Q: The target is the tRNA-binding domain of cytoplasmic methionine--tRNA ligase from Arabidopsis thaliana: TMARLDIRVGKIVKAEKHPKADALYVEEIDVGGGEIRTVVSGLVKYIPLEEMQNRMVCVLCNLKPAKMRDIVSQAMVLAASSSDGSKVELVEPPKTANIGERVT

The starting antibody Fv, numbered sequentially along each chain, is: VH: QVQLVQSGAEVKKPGASVKVSCKASGYDYLMYHIHWVRQAPGQGLEWMGYIDRIFSTTKYNEKFKGKATMTSDTSASTAYMELSSLRSDDTAVYYCARTEFEVRSPDYWGQGTTVTVSS VL: DIVMTQSPSTLSASVGDRVTITCKASQSIDDRVAWYQQKPGKAPKLLISDDNYRESGVPSRFSGSGSGTEFTLTISSLQPDDFATYFCQQTKPFPYTFGQGTKLEIK

Structure prediction before any mutation:
Amino acid sequence: TMARLDIRVGKIVKAEKHPKADALYVEEIDVGGGEIRTVVSGLVKYIPLEEMQNRMVCVLCNLKPAKMRDIVSQAMVLAASSSDGSKVELVEPPKTANIGERVT
Amino acid sequence: QVQLVQSGAEVKKPGASVKVSCKASGYDYLMYHIHWVRQAPGQGLEWMGYIDRIFSTTKYNEKFKGKATMTSDTSASTAYMELSSLRSDDTAVYYCARTEFEVRSPDYWGQGTTVTVSS
Amino acid sequence: DIVMTQSPSTLSASVGDRVTITCKASQSIDDRVAWYQQKPGKAPKLLISDDNYRESGVPSRFSGSGSGTEFTLTISSLQPDDFATYFCQQTKPFPYTFGQGTKLEIK
């Protein structure tokens, strides 16, 4: 059977470039209840750093932690790409959603 | 340890179809897309497309639309590629490979599946 | 489709040599290039992504550089294990085309 996805509304409270990878950001994402997760994402070449800050996002929370270029990523931020793959945007939750709410 | 293990070699006649599997282990399948790449005998590498591991949406190289169908079974951590209406020029080694981000370079590759189409 | 043109097609060199393989894109792809090593009967192995990021476990003698339309893979001091075929790949727009390959042979 397919594993149940745990997608929550989150807020990027801090984003910075990965110290060992030019194409990666390291984000701290509030996923509700004061829980902050470290997330590594490949968005540097698509989304300016300033547009990552304080951003409301959708976060897949039930992944096993994974080491990505020497930093452990505890979740995945959801993004969508254009039909030719050259553009990537963050998936935005509804404007009325609160941090930590489950996306169904 | 990360592994992508592909199904075994196939010999097919023209007009038949084949479904190649790619079973992932050693990592969380949902974190990675699966790409398919072919290499005809003595030739270079040709990107065929990928499948999104979360929503099973696909992006195909236009050359292979209608020829290849990519699917995923997330509960089995297995990706599939079906080739239809086989012709002799479909003879190739077919690789699966994963990417950690949507449009990035594959870091781990399966061992390859040889598909031979002969009359 | 973006055409990736590698040069040279074949390169003969000796252990200890410095070699450079060039890949030219038919249009700008920023820094969205990867380099792979492939030995006979084996799957490709990723060496460099995003032009200059060396993958974990890849020896420091391998390096990438370039931007826009022209990219290079440099091996600073060839070792016996480096004799293989090398491919570049662009990863900006679909389809993600590969160069035709460069065979690096022992002189």

A: All structures and outcomes here are computed predictions, and none has been tested by experiment.

Q: Is the mutant with lysine in place of heavy Phe101 and histidine in place of heavy Val103 predicted to be the better binder?

A: No, it is predicted to be worse, so the starting design remains the reference, meaning the best so far. Neither original residue has a steady target contact, and the mutant cannot be placed reliably, so contacts do not explain the loss.

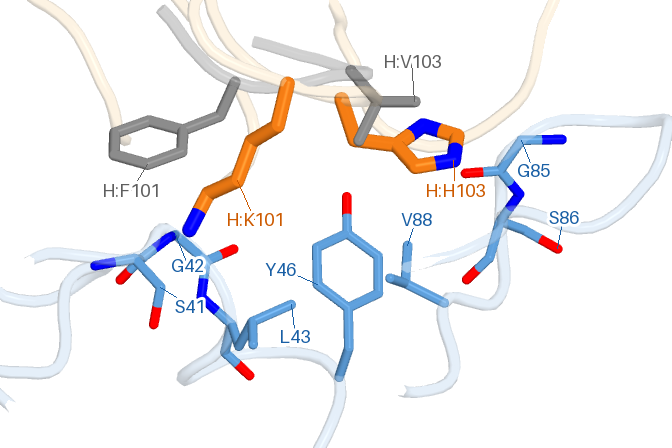
Heavy Lys101 and His103 are overlaid on the earlier pose near target Gly42, Leu43 and Tyr46, with old side chains gray, new ones orange and target residues blue. Throughout, dashed lines are the polar contacts of just the one model drawn; some don't hold up in repeat predictions, and the text doesn't count them.

Q: Do glutamate in place of light Tyr53 and leucine in place of light Pro93 reduce affinity?

A: No, they raise predicted affinity, and both carry forward. Light Pro93 only grazes target Asp84, whereas leucine rests against Asp84 and Ser86. Light Tyr53 meets target Lys20, Ala21 and Arg69; glutamate gives these up and sits near the like charge of target Asp22. Light Arg32 also gains a hydrogen bond to the target's Lys45 backbone. The gains may outweigh the losses, but neither mutation is tested alone.

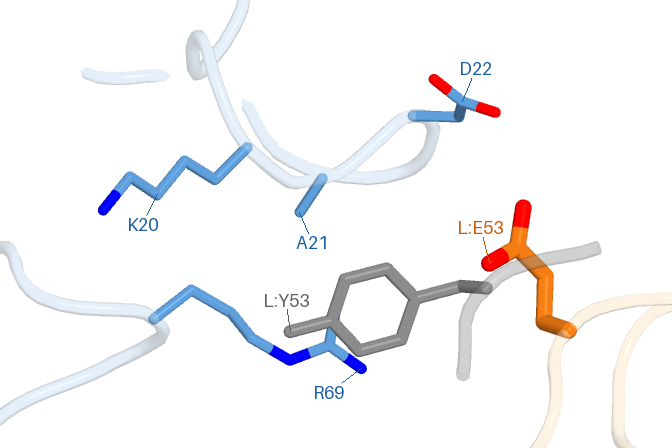
Glutamate replaces light Tyr53 near target Lys20, Ala21, Asp22 and Arg69.

Q: What is expected from methionine in place of heavy Arg53 and glutamate in place of light Arg32?

A: Binding is likely much impaired, and the reference stands. Heavy Arg53 has no lasting contact, but light Arg32 lies against target Lys45 and Tyr46 and hydrogen-bonds to both. Losing that hold could matter, although the mutant's position is too uncertain to tell.

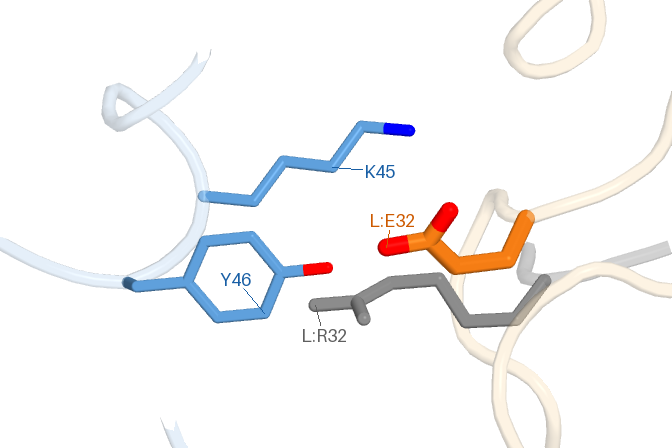
Glutamate replaces light Arg32 near target Lys45 and Tyr46.

Q: Is the mutant with glutamate in place of heavy Asp28 and phenylalanine in place of heavy Glu100 predicted to bind better?

A: Yes, it is predicted to be far better and becomes the reference. In CDR-H3, heavy Glu100 hardly reaches target Met68, while phenylalanine nestles against target Leu24, Val40, Ser41 and Met68. This mostly nonpolar patch plausibly suits a ring better than a charge. Heavy Glu28 keeps the hydrogen bond to the target's Lys64 backbone and adds contact with Leu63. Heavy Phe101 gains target Leu43 and Val77, and heavy Glu102 bonds to target Ser81, though heavy Phe55 leaves target Leu78. The credit belongs to the pair.

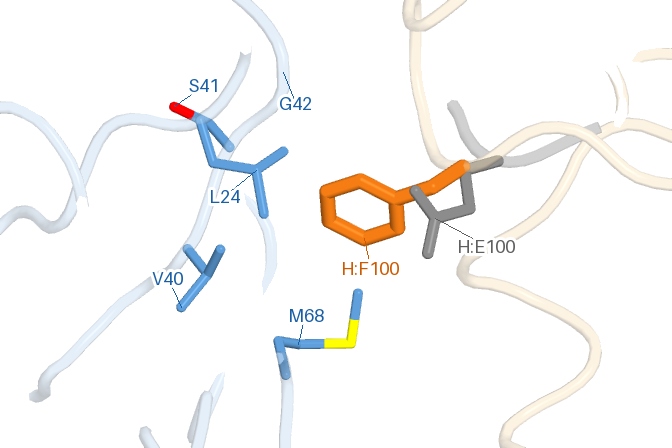
Phenylalanine replaces heavy Glu100 near target Leu24, Val40, Ser41 and Met68.

Q: Do arginine in place of heavy Phe100 and isoleucine in place of heavy Phe101 reduce affinity?

A: Yes, predicted affinity falls sharply, so both phenylalanines stay. Arginine only skims target Val40 and Met68. Heavy Phe101 spans target Ser41 to Leu43, Met76, Val77 and Ala79, of which isoleucine keeps just Met76. Lost packing at both positions is the probable cause.

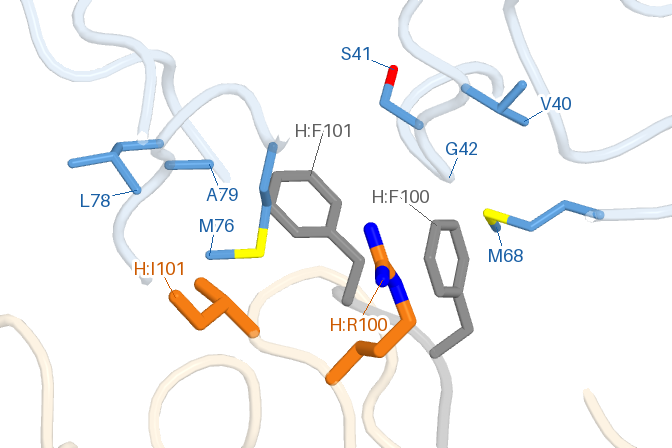
Arginine and isoleucine replace heavy Phe100 and Phe101 near target Val40, Met68 and Met76.

Q: What is the expected outcome of leucine in place of heavy Phe100 and alanine in place of heavy Glu102?

A: Binding is likely far weaker, and neither is kept. Leucine holds only target Met68, suggesting that nonpolar character alone may not fill this patch. Alanine loses the glutamate's hydrogen bond to target Ser81 and most of its contact with Val88. Their separate costs are unknown.

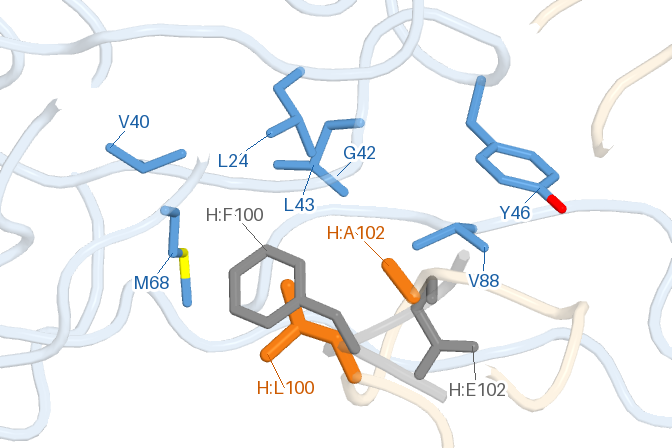
Leucine and alanine replace heavy Phe100 and Glu102 near target Leu24, Met68 and Val88.

Q: Is the mutant with alanine in place of light Glu55 predicted to be the better binder?

A: No, it is predicted to be comparable, and the reference is unchanged. The salt bridge from CDR-L2 to target Arg69 gives way to a faint touch. That bridge apparently adds little, perhaps because pairing charges costs them their contact with water.

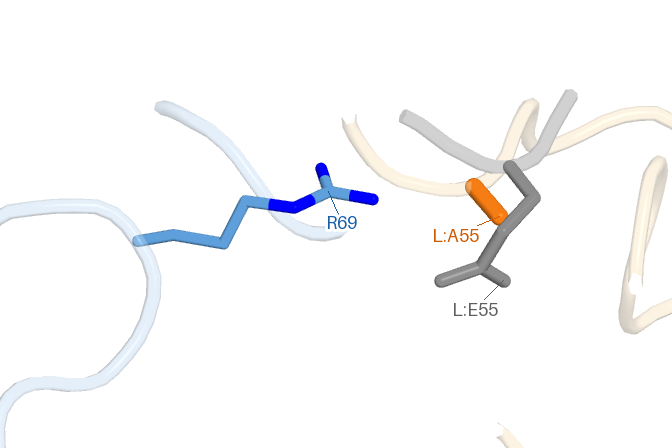
Alanine replaces light Glu55 near target Arg69.

Q: Does serine in place of heavy Arg104 reduce affinity?

A: Yes, it reduces modelled affinity, so arginine stays. This CDR-H3 arginine lies along target Tyr46 and Gly85, hydrogen-bonding to Tyr46, Ser81 and the Gly85 backbone. Serine retains only the bond to target Tyr46 and seems too short to bridge these sites.

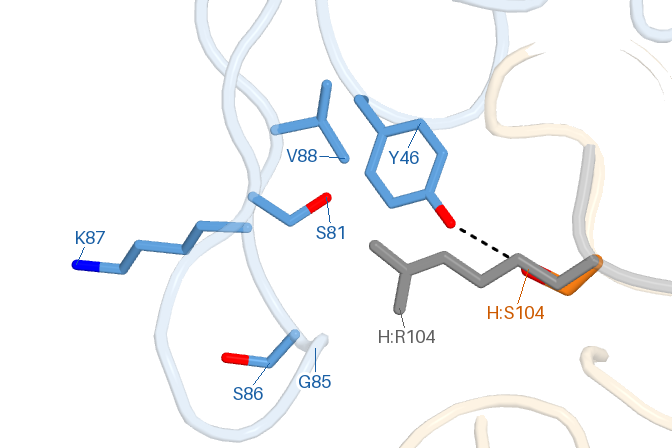
Serine replaces heavy Arg104 near target Tyr46, Ser81 and Gly85.

Q: How is phenylalanine in place of light Tyr96 expected to compare with the reference?

A: Binding is likely improved, and the mutation is kept. Neither residue makes steady target contact from this CDR-L3 position. Nearby light Phe94 gains contact with target Ser81, so removing the hydroxyl may help indirectly by letting the loop settle differently.

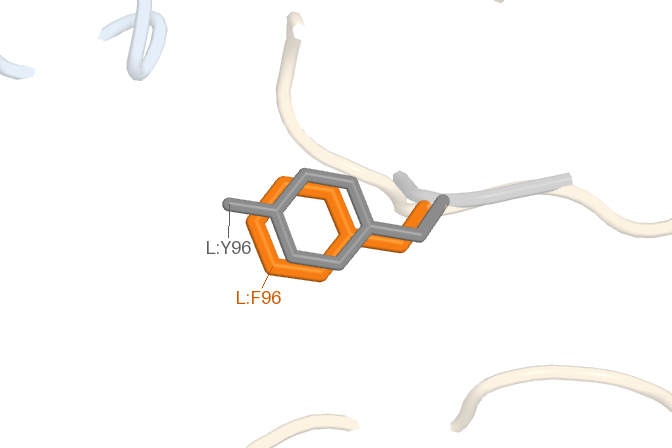
Phenylalanine replaces light Tyr96, with no target residue close enough to draw.

Q: Is the mutant with asparagine in place of heavy Glu102 and aspartate in place of light Arg32 predicted to bind better?

A: No, it is predicted to be worse and is set aside. Asparagine trades the glutamate's contacts with target Tyr46, Ser81 and Val88 for Gly42 and Leu43. Light Asp32 forms a salt bridge with target Lys45, as does light Asp50, but lacks the arginine's contact with target Tyr46. Heavy Phe100 also loses target Leu24. The new bridges apparently fail to repay these losses.

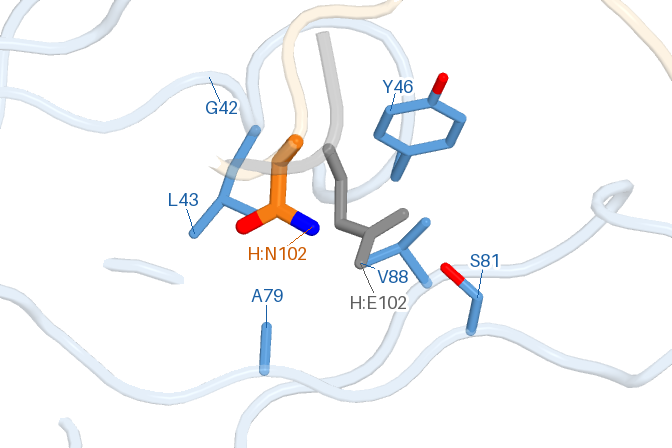
Asparagine replaces heavy Glu102 near target Gly42, Leu43, Ser81 and Val88.

Q: Does glycine in place of both heavy Glu102 and heavy Arg104 reduce affinity?

A: Yes, computed affinity drops greatly, and the reference holds. Heavy Gly102 merely brushes target Gly42 and Tyr46, and heavy Gly104 has no stable contact. The hydrogen bonds to target Tyr46, Ser81 and Gly85 vanish, and the glycines may also loosen the loop.

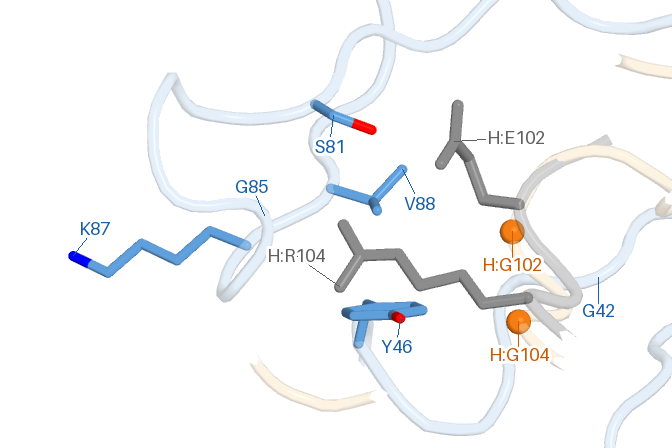
Glycines replace heavy Glu102 and Arg104 near target Tyr46, Ser81, Gly85 and Val88.

Q: What is expected from aspartate in place of light Glu53?

A: Binding is likely comparable, so glutamate remains. It touches target Asp22 and hydrogen-bonds to its backbone, whereas the shorter aspartate loses both interactions and still sits near the like charge. Those interactions seem to be worth little.

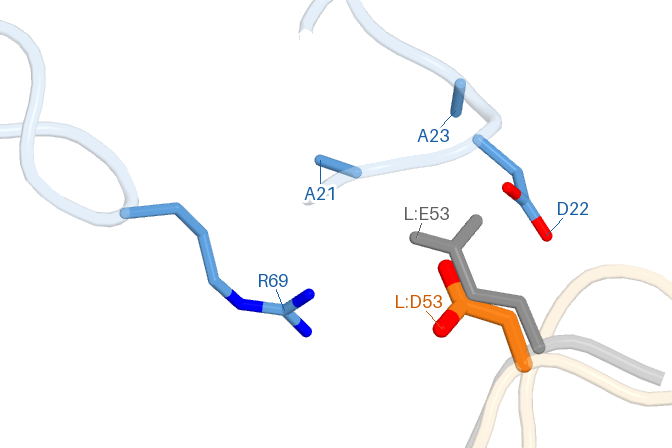
Aspartate replaces light Glu53 near target Ala21, Asp22 and Arg69.

Q: Is the mutant with arginine in place of light Phe94 predicted to be the better binder?

A: No, it is predicted to be about equal, and phenylalanine stays. The ring rests on target Ser81, Asp84 and Gly85. Arginine keeps the contact and backbone bond with target Asp84, and adds hydrogen bonds to Ser81 and the Ser82 and Ser83 backbones. However, heavy Lys59, Glu102 and Arg104 lose their own bonds to this stretch, so the changes may cancel.

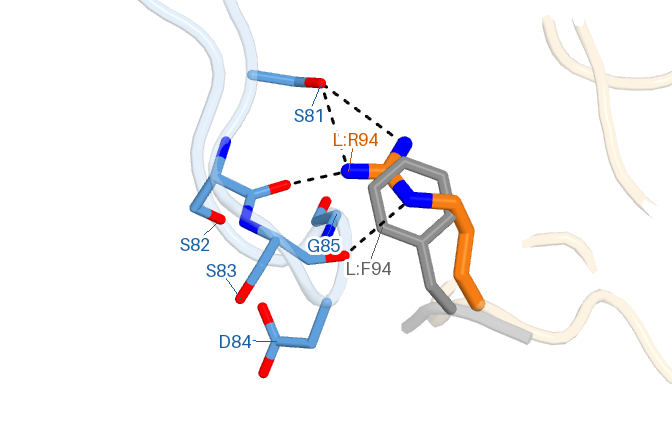
Arginine replaces light Phe94 beside target Ser81 through Gly85.

Q: Does asparagine in place of heavy Lys59 reduce affinity?

A: No, predicted affinity is about the same, and the reference stands. Lysine reaches from CDR-H2 to hydrogen-bond with the target's Ser83 backbone, while asparagine finds no steady partner. That bond appears dispensable.

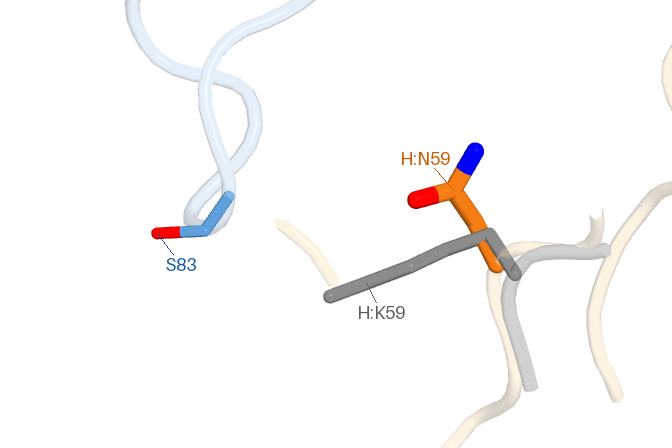
Asparagine replaces heavy Lys59 near target Ser83.

Q: What is the expected outcome of phenylalanine in place of heavy Leu30?

A: Binding is likely impaired, so leucine is retained. Both residues meet target Leu63 from CDR-H1, and the ring also reaches target Met2. Yet heavy Glu28 loses its hold on target Leu63 and Lys64, and heavy Phe101 loses target Ser41. The bulk may displace neighbours, at a cost that a new salt bridge from light Glu53 to target Lys45 does not cover.

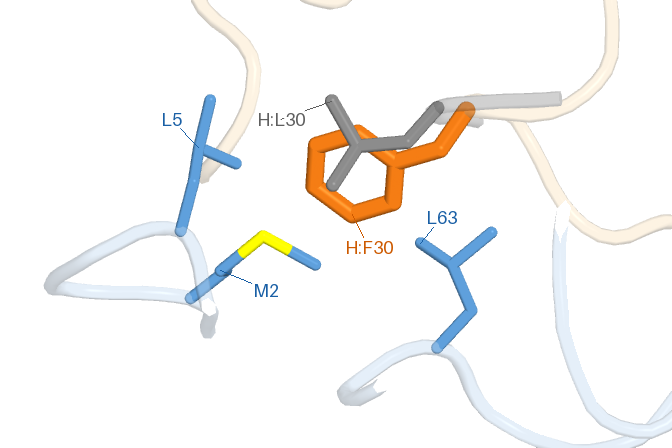
Phenylalanine replaces heavy Leu30 near target Met2, Leu5 and Leu63.

Q: Is the mutant with histidine in place of heavy Phe101 predicted to bind better?

A: Yes, it is predicted to be better and becomes the reference. Histidine preserves the packing against target Ser41, Gly42, Leu43 and Met76. It gives up packing on target Val77 through Ala79 but hydrogen-bonds to the Gly42 and Val77 backbones. A polar ring plausibly fills the space while satisfying those backbone groups. Heavy Glu102 meanwhile exchanges its bond to target Ser81 for contact with Leu43 and Ala79.

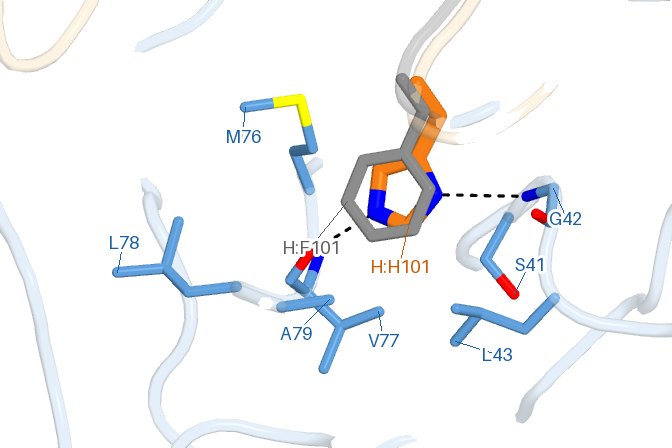
Histidine replaces heavy Phe101 near target Gly42, Leu43, Met76 and Val77.

Q: Which design is best overall?

A: This latest reference, which has a confidently modelled interface and is predicted to bind far better than the start. It carries heavy Glu28, Phe100 and His101 with light Glu53, Leu93 and Phe96: VH: QVQLVQSGAEVKKPGASVKVSCKASGYEYLMYHIHWVRQAPGQGLEWMGYIDRIFSTTKYNEKFKGKATMTSDTSASTAYMELSSLRSDDTAVYYCARTFHEVRSPDYWGQGTTVTVSS VL: DIVMTQSPSTLSASVGDRVTITCKASQSIDDRVAWYQQKPGKAPKLLISDDNERESGVPSRFSGSGSGTEFTLTISSLQPDDFATYFCQQTKLFPFTFGQGTKLEIK

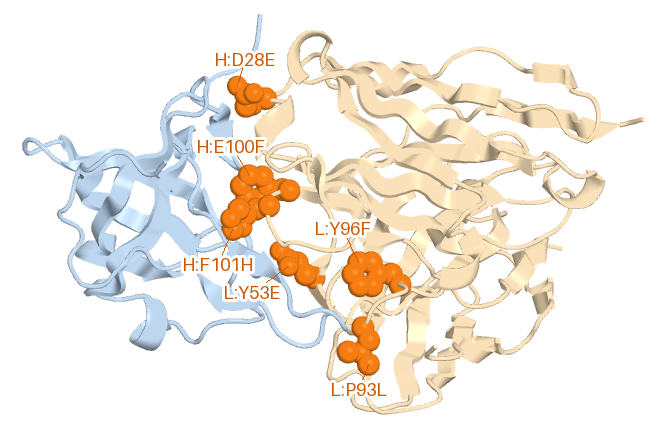
The final complex shows the target in pale blue, the binder in pale orange and the mutated side chains as orange spheres.

Q: What does this target want from a binder?

A: The predictions favor an interface centred on CDR-H3. That means an aromatic ring at heavy 100 against target Leu24, Val40 and Met68, a hydrogen-bonding ring at heavy 101 for the target's Gly42 and Val77 backbones, and arginine at heavy 104 spanning target Tyr46 and Gly85. Heavy Glu102 and light Arg32 look worth keeping, though they are changed only in pairs.

Around this core, the predictions favor leucine over phenylalanine at heavy 30 and phenylalanine over tyrosine at light 96. Heavy Glu28 and light Leu93 add packing, but their individual value is unknown. Heavy 59 and light 53, 55 and 94 tolerate some change. The things to avoid are stripping CDR-H3 of its rings or long side chains, and adding peripheral bulk or salt bridges at the expense of existing contacts.